Nanobody variants against ribosomal protein uL14c

The target was large ribosomal subunit protein uL14c from Oenothera glazioviana.

Target sequence: MIQPQTRLNVADNSGARELMCIRIIGASNRRYAHIGDIIVAVIKEALPSTSLERSEVVRAVIVRTCKELKCDDGIIIRYDDNAAVVIDQEGNPKGTRVFGAIAHELRELSFTKIVSLAPEVL

Starting nanobody (VHH), numbered sequentially along the chain: QWQLVESGGGLVQAGGSLRLSCTASGFTTSRYDMGWYRQTAGNEREWVAFILNDGRSDYADSVKGRFTISRDNAKNTVYLQMNSLKPEDTAVYYCATTLGDNYFPDSWGQGTPVTVSS

Co-folded model of the target and the binder:
Amino acid sequence: MIQPQTRLNVADNSGARELMCIRIIGASNRRYAHIGDIIVAVIKEALPSTSLERSEVVRAVIVRTCKELKCDDGIIIRYDDNAAVVIDQEGNPKGTRVFGAIAHELRELSFTKIVSLAPEVL
Amino acid sequence: QWQLVESGGGLVQAGGSLRLSCTASGFTTSRYDMGWYRQTAGNEREWVAFILNDGRSDYADSVKGRFTISRDNAKNTVYLQMNSLKPEDTAVYYCATTLGDNYFPDSWGQGTPVTVSS
Repeated sequence: MIQPQTRLNVADNSGARELMCIRIIGASNRRYAHIGDIIVAVIKEALPSTSLERSEVVRAVIVRTCKELKCDDGIIIRYDDNAAVVIDQEGNPKGTRVFGAIAHELRELSFTKIVSLAPEVL
Repeated sequence: QWQLVESGGGLVQAGGSLRLSCTASGFTTSRYDMGWYRQTAGNEREWVAFILNDGRSDYADSVKGRFTISRDNAKNTVYLQMNSLKPEDTAVYYCATTLGDNYFPDSWGQGTPVTVSS
């Protein structure tokens, strides 16, 4: 379950390596974020010599979750981690590459730029 | 072409108040997520507060209930109202967008120093 204080892996090459969720955007009473949700997060780990630093606050979109996801065709998918991609305020990815598999529903949620950077879409 | 200038810091006794200002030129703060950060000597910079472009805000646990972030669009300025100040609030305070420095210069500004005496 992804909620405030949940740690997430960064699935891109933006320079951030680990995030901590602060807030889920779009629902003031929602306790959990799902794939395709945007969060506000603080960077907990970052690569040296990148533009993103520890303690900075960013927006990110959830691209993987450990929670089971029921797909449109009835297949159940569960990822090995909780992961996010760092984005700007307009939804554009900050990095140029996405690592690992991401959910196909991101295309339907209009994250087409992120989907185009991913090596595998389930 | 764009700049963020912090001001309003100073020396204050514990329990006192200060209002920090972050004035922007070259862009409109209401279009961006903005944040306040602080750094003490020998420590890493830490996040203090943010205000999203839609006006929603949040705070680090250490300052909740004492600090308030706000925006004045007419002055293109973001404020940090700091009440009930404690010696541990002593730091240099910086403002920045919350998107990292890809949209702004690589270095943080000079910040505005705040000293809270016991």

All structures and binding effects reported here were computed, and none was measured.

Candidate 1, Y32T+T98W, greatly weakened predicted affinity for the target relative to the starting design. Binder Y32 in CDR1 had rested against target Q89, and binder T98 in CDR3 against target V57, but the mutant could not be placed reliably. An indole may have been too bulky at 98, or the tyrosine ring may have been missed. The starting design remained the running best.

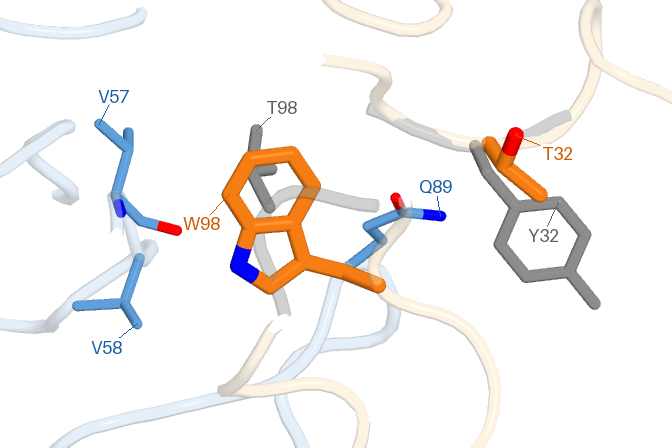
Y32T+T98W laid onto the earlier pose near target V57, V58 and Q89, with old side chains gray, new ones orange and target residues blue. Throughout, dashed lines are the polar contacts of just the one model drawn; the text counts only contacts that most of the models share.

Carrying R56D+D101S, candidate 2 formed a stronger predicted interaction with the target than the running best did. Binder R56 in CDR2 had lain against target R23 and I25, putting like charges together, whereas D56 formed a salt bridge with R23. Binder D101 had lacked a steady partner, while S101 hydrogen-bonded to target D88, and binder L99 also gained contact with target V58. Either mutation could have helped by relieving charge repulsion. Both were carried forward.

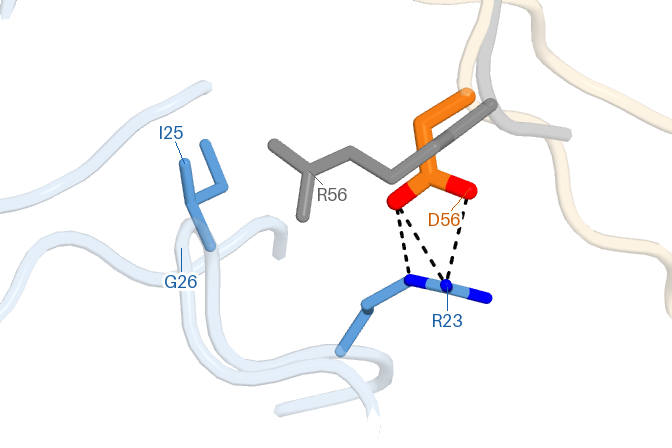
R56D beside target R23, I25 and G26.

The predicted outcome of D33Q+N53Q+L99W+G100Y, candidate 3, was a large loss of target engagement. Binder D33 and N53 had held target R59 by a salt bridge and a hydrogen bond. Binder L99 had nestled among target V58, R59, I87 and D88, and the backbone of binder G100 had bonded to target K94. No dependable complex emerged, so the lost charge could not be separated from the added bulk.

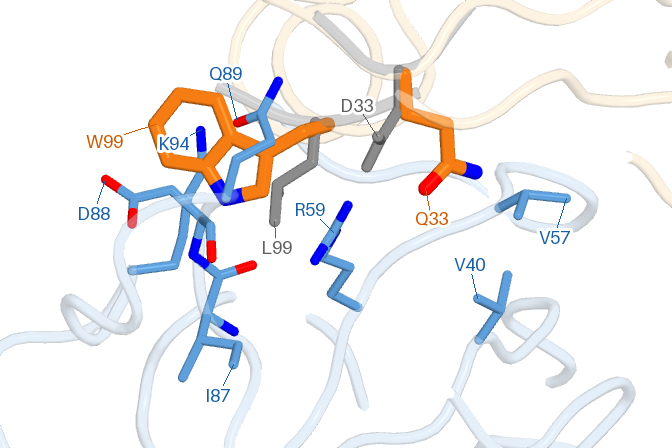
L99W and D33Q overlaid on the earlier pose, with target R59, I87, D88 and Q89.

With D33N+F50L+L52I+S101N in place, candidate 4 was predicted to engage the target far worse than the running best. Binder F50 and L52 had together covered target I22, R23, I25 and V40, a largely hydrophobic patch. The mutations reshaped that cover, neutralized the partner of target R59 and replaced the serine bonded to target D88. The resulting pose was too uncertain to show which mattered.

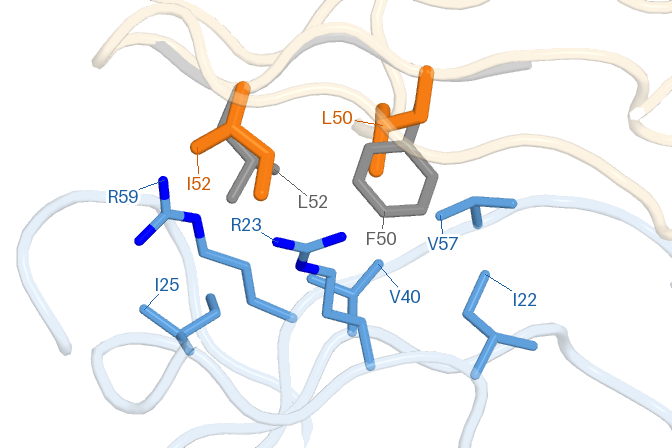
F50L and L52I on the earlier pose, facing target I22, R23, I25 and V40.

Candidate 5, L52D+G100T, sharply weakened computed affinity and left the binding geometry unresolved. An aspartate at binder position 52 would have put a charge against target I25 and V40, where shedding water is probably costly. Threonine may also have restricted the backbone through which binder G100 had bonded to target K94.

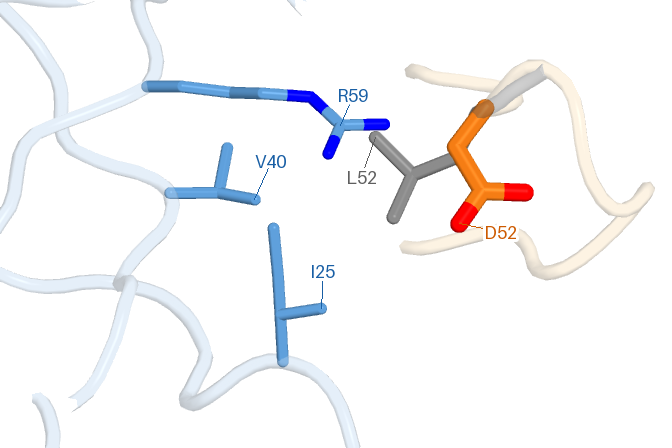
L52D superimposed on the earlier pose near target I25, V40 and R59.

Carrying T98I+L99G, candidate 6 formed a modelled interaction that roughly matched that of the running best. Binder I98 still touched target V57. Binder G99 gave up the leucine's packing but made a backbone-to-backbone hydrogen bond with that same valine. Elsewhere, binder Y37 lost its packing against target E56, and binder N53 its bond to target R59. Gains and losses may have cancelled, and the mutations were not kept.

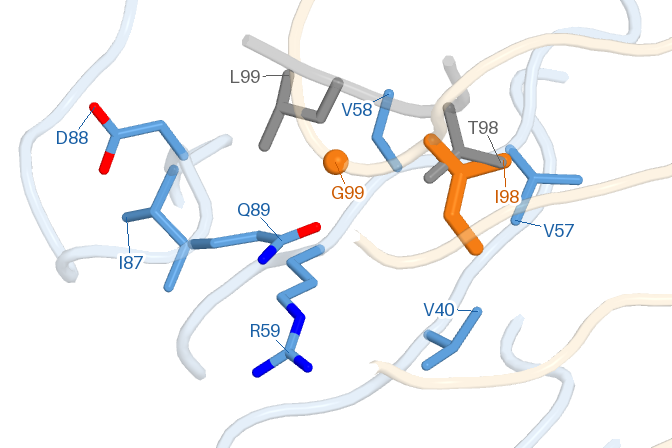
L99G and T98I with target V57, V58, R59 and I87.

For candidate 7, R31V+F50L, the outcome was a loss in predicted engagement. Binder position 31 only grazed target Q89 before and after. Binder F50 had spanned target I22, R23 and V40, while the smaller L50 sat against target V40 and V57. Neighboring binder residues picked up contacts with target I22 and R23, but binder L52 lost target V40 and binder L99 lost target V58. The missing ring seemed the likelier cause, although it was not tested alone.

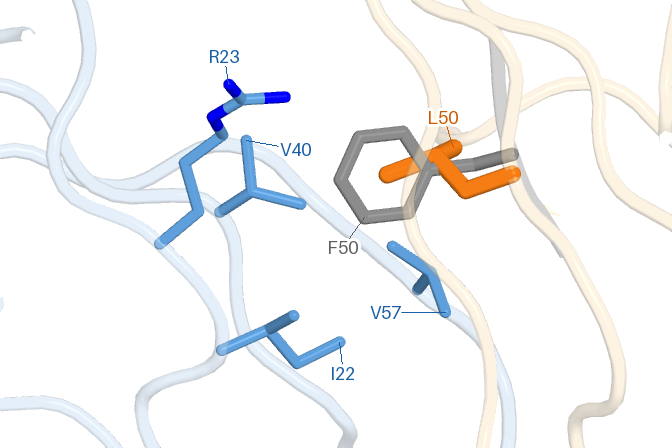
F50L among target I22, R23, V40 and V57.

With D33N+N53H+G100E+P105M in candidate 8, modelled engagement was far worse than for the running best, and no trustworthy arrangement was found. Both binder partners of target R59 were altered, as was the glycine bonded to target K94; binder P105 had made no lasting contact. Asparagine keeps the shape of aspartate without its charge, so a lost salt bridge was one plausible contributor.

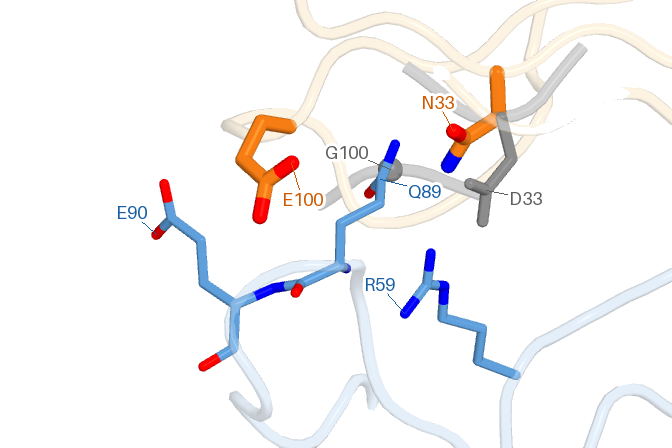
D33N and G100E mapped onto the earlier pose, with target R59, Q89 and E90.

Candidate 9, D33Q+D58T+T98M+L99F, weakened expected affinity by a wide margin. It removed the salt bridges from binder D33 to target R59 and from binder D58 to target R23, while enlarging the CDR3 side chains near target V57 and V58. Poorer charge pairing was a reasonable guess, but there was no reliable structure to check it against.

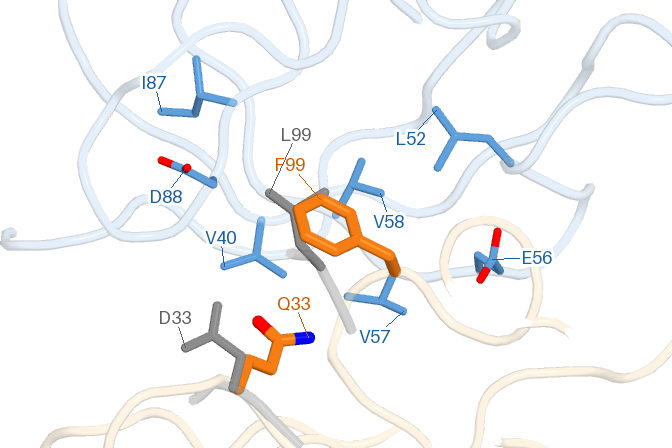
L99F and D33Q on the earlier pose near target V57, V58, I87 and D88.

Carrying D33S+D56Y, candidate 10 had a far weaker predicted interaction than the running best, with no settled position on the target. Each mutation took an acidic partner from a target arginine, R59 and R23 respectively. Binder D58 was still available to R23, whereas R59 had no second salt bridge, which suggested that D33S might be the costlier change.

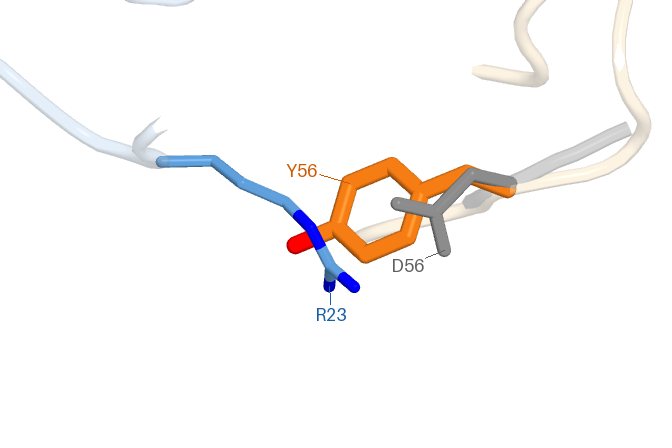
D56Y overlaid on the earlier pose beside target R23.

The computed outcome of Y32H+F50M, candidate 11, was a large loss of engagement. Binder Y32 had only brushed target Q89, while binder F50 had lain across target I22, R23 and V40. A flexible methionine may have been a poor substitute for a flat ring there, though the mutant's contacts could not be assigned with confidence.

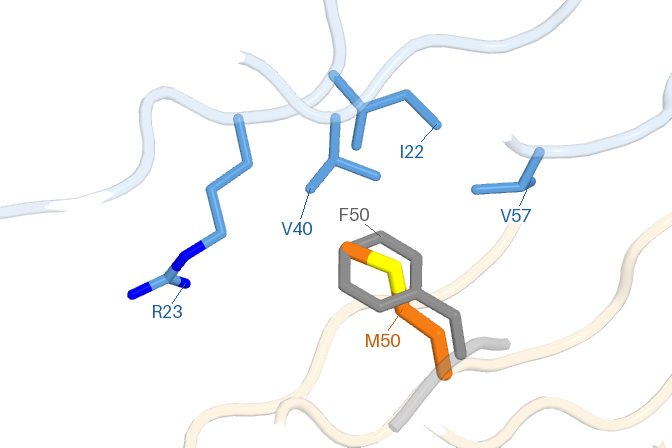
F50M with target I22, R23, V40 and V57.

With Y32R+D58S+L99Y+P105S in place, candidate 12 was predicted to engage the target about as well as the running best. Binder S58 lost the salt bridge to target R23, and binder Y99 lay against target I87, D88 and K94, away from the leucine's contacts with target V58 and R59. Binder positions 32 and 105 stayed peripheral. Positions 58 and 99 thus appeared tolerant, but nothing was carried forward.

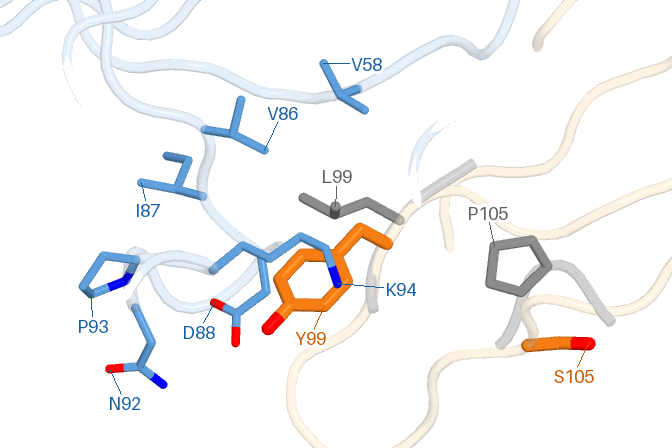
L99Y and P105S with target I87, D88, P93 and K94.

Candidate 13, Y32Q+D33T+F50W+N53S, greatly lowered predicted affinity and yielded no credible docking. The binder side chains facing target R59 became threonine and serine, neither able to form a salt bridge, and a larger ring had to fit over target I22 and V40. Either disturbance could have been responsible.

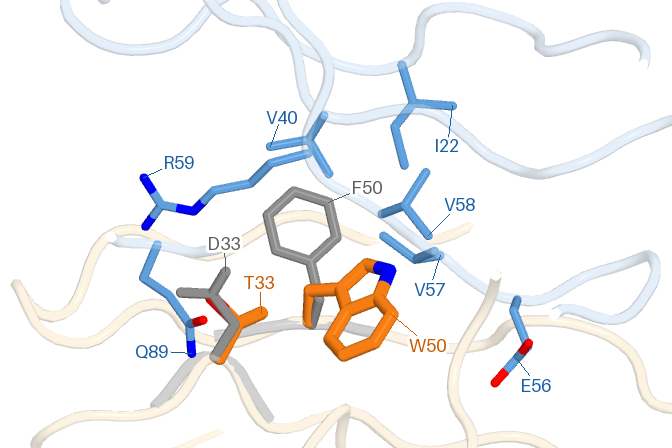
F50W and D33T placed on the earlier pose, with target I22, V40, R59 and Q89.

Carrying S57N+D58R, candidate 14 formed a much weaker modelled interaction than the running best. Target R23 had been held by the backbone of binder S57 and the carboxylate of binder D58. The new contacts were uncertain, but since serine had been tolerated at 58 in candidate 12, repulsion or crowding between arginines seemed likelier than simple loss of the acid. S57N may also have contributed.

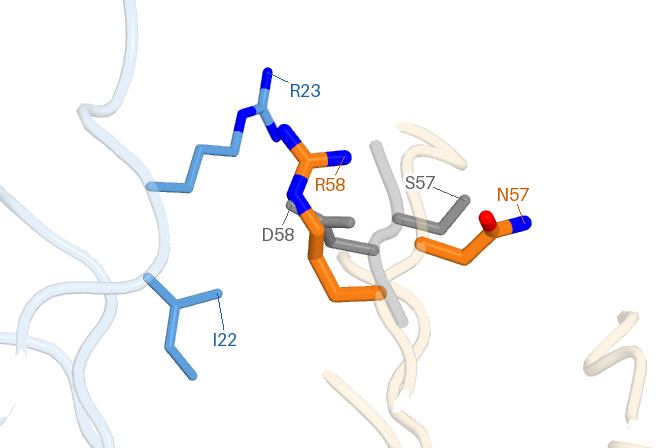
D58R and S57N beside target I22 and R23.

The outcome of T98I+L99V+N102R+F104S, candidate 15, was essentially no change in predicted engagement. Binder I98 reached target V58 as well as V57. Binder V99 shifted toward target L52 and E56, kept target V58, and made a main-chain hydrogen bond with target V57. Binder positions 102 and 104 had no stable contacts in either form. CDR3 seemed to have found an equivalent seating, and candidate 2 remained the running best.

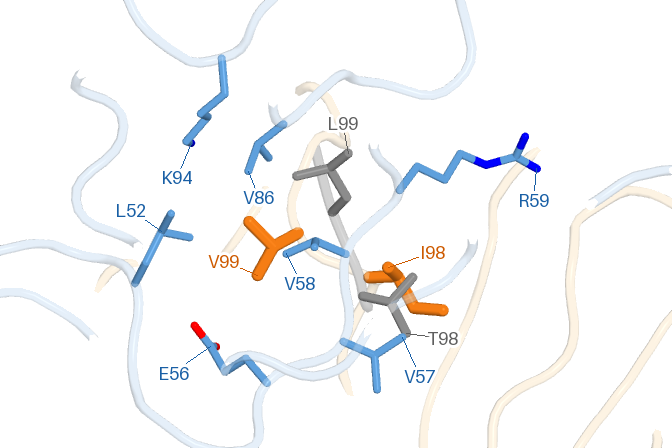
L99V and T98I near target L52, E56, V57 and V58.

With D56Y+T98M in place, candidate 16 was predicted to engage the target better than the running best. Binder Y56 gave up the salt bridge to target R23 and found no steady replacement, while binder M98 extended the packing from target V57 to V58. Binder L99 left target V58 and gained a backbone bond to target K94, and binder S101 bonded to target E56. The longer nonpolar side chain at 98 and the new CDR3 bonds probably outweighed the lost bridge. Both mutations were carried forward.

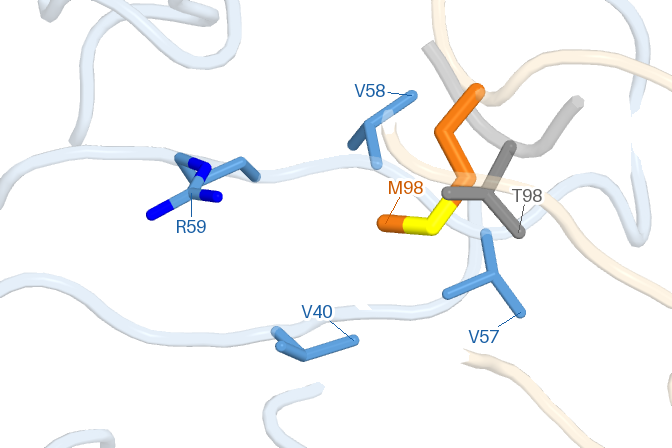
T98M with target V40, V57, V58 and R59.

Candidate 17, D58G+D106N, left computed affinity about as it was. Binder G58 lost the remaining salt bridge to target R23, and binder position 106 made no persistent contact either way. Contacts from binder N53 to target Q89 and from binder N102 to target E53 also disappeared. The contacts did not explain why this cost so little. The pair was not adopted.

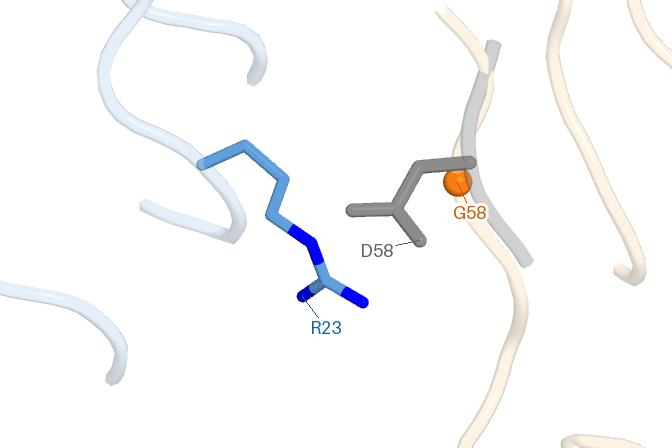
D58G beside target R23.

Carrying M98L+Y103S, candidate 18 formed a weaker predicted interaction than the running best. Binder L98 kept target V57 but no longer reached V58, and binder S103 only skimmed target S51, where the tyrosine had packed. Both shorter side chains gave up contact, so either could have explained the decline.

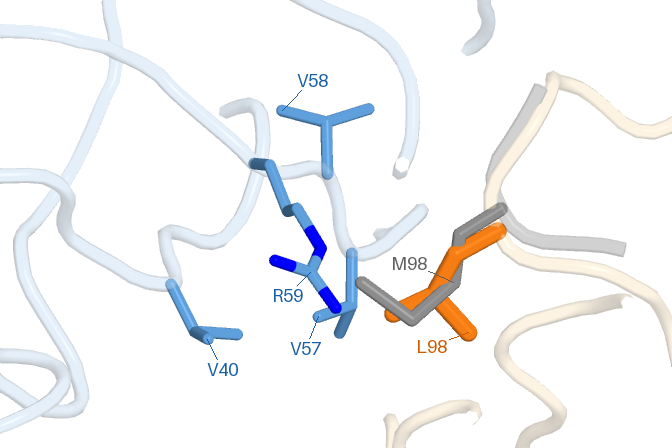
M98L with target V40, V57, V58 and R59.

The predicted outcome of Y56D+D58G+G100H+D106N, candidate 19, was improved engagement. The salt bridge to target R23 moved from binder position 58 to D56, and binder H100 made only glancing contact with target E56. New hydrogen bonds joined the binder's S57 backbone, S101 and N102 to target R23, S51 and K94, respectively. Binder R31 and L99 lost backbone bonds, and binder N53 its packing against target Q89. Since D58G+D106N had been neutral in candidate 17, the gain probably depended on Y56D, G100H or both. All four mutations were kept.

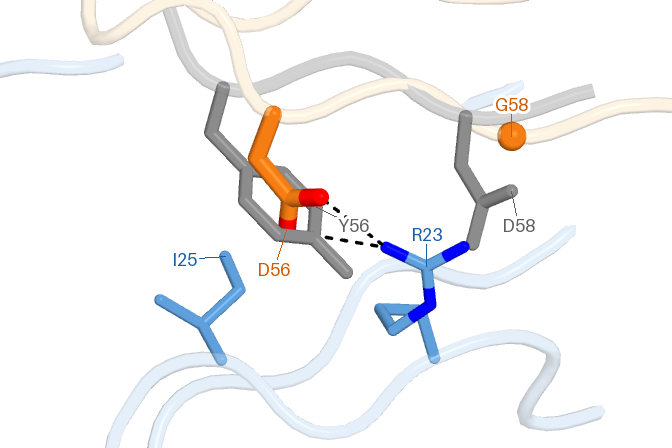
Y56D and D58G with target R23 and I25.

Candidate 19 was the best overall. It differed from the starting design by R56D+D58G+T98M+G100H+D101S+D106N and was predicted to bind far better, with a confidently modelled interface.

Final sequence: QWQLVESGGGLVQAGGSLRLSCTASGFTTSRYDMGWYRQTAGNEREWVAFILNDGDSGYADSVKGRFTISRDNAKNTVYLQMNSLKPEDTAVYYCATMLHSNYFPNSWGQGTPVTVSS

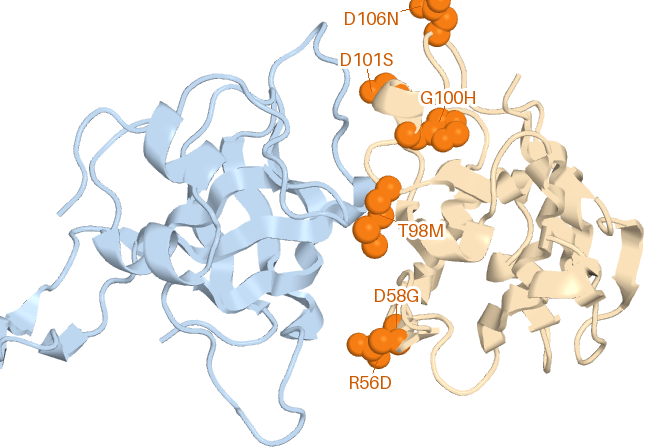
The whole final complex, with the target pale blue, the binder pale orange and side chains that differ from the start as orange spheres.

Taken together, the predictions favored acidic partners for the target's arginines. Target R59 was met by binder D33 and N53, and every candidate that replaced D33 fared far worse, though always alongside other mutations. Near target R23, the best arrangement was an aspartate at binder position 56 with a backbone bond from S57, and the acid at 58 was dispensable. The framework, which was never varied, paired binder E44 and R45 with target R54 and E53, and set binder Y37 and W108 against target E56.

On the target's hydrophobic surface, the predictions favored binder W47, F50 and L52 over target I22, I25, V40 and V42, and a long, flexible methionine at binder position 98 across target V57 and V58. Binder position 99 accepted several sizes, while binder S101, N102 and Y103 supplied hydrogen bonds to target S51, K94 and Q89. The changes to avoid, as inferred from combined mutations, were neutralizing binder D33, replacing F50, putting a charge at 52 or tryptophan at 98, and setting an arginine opposite target R23.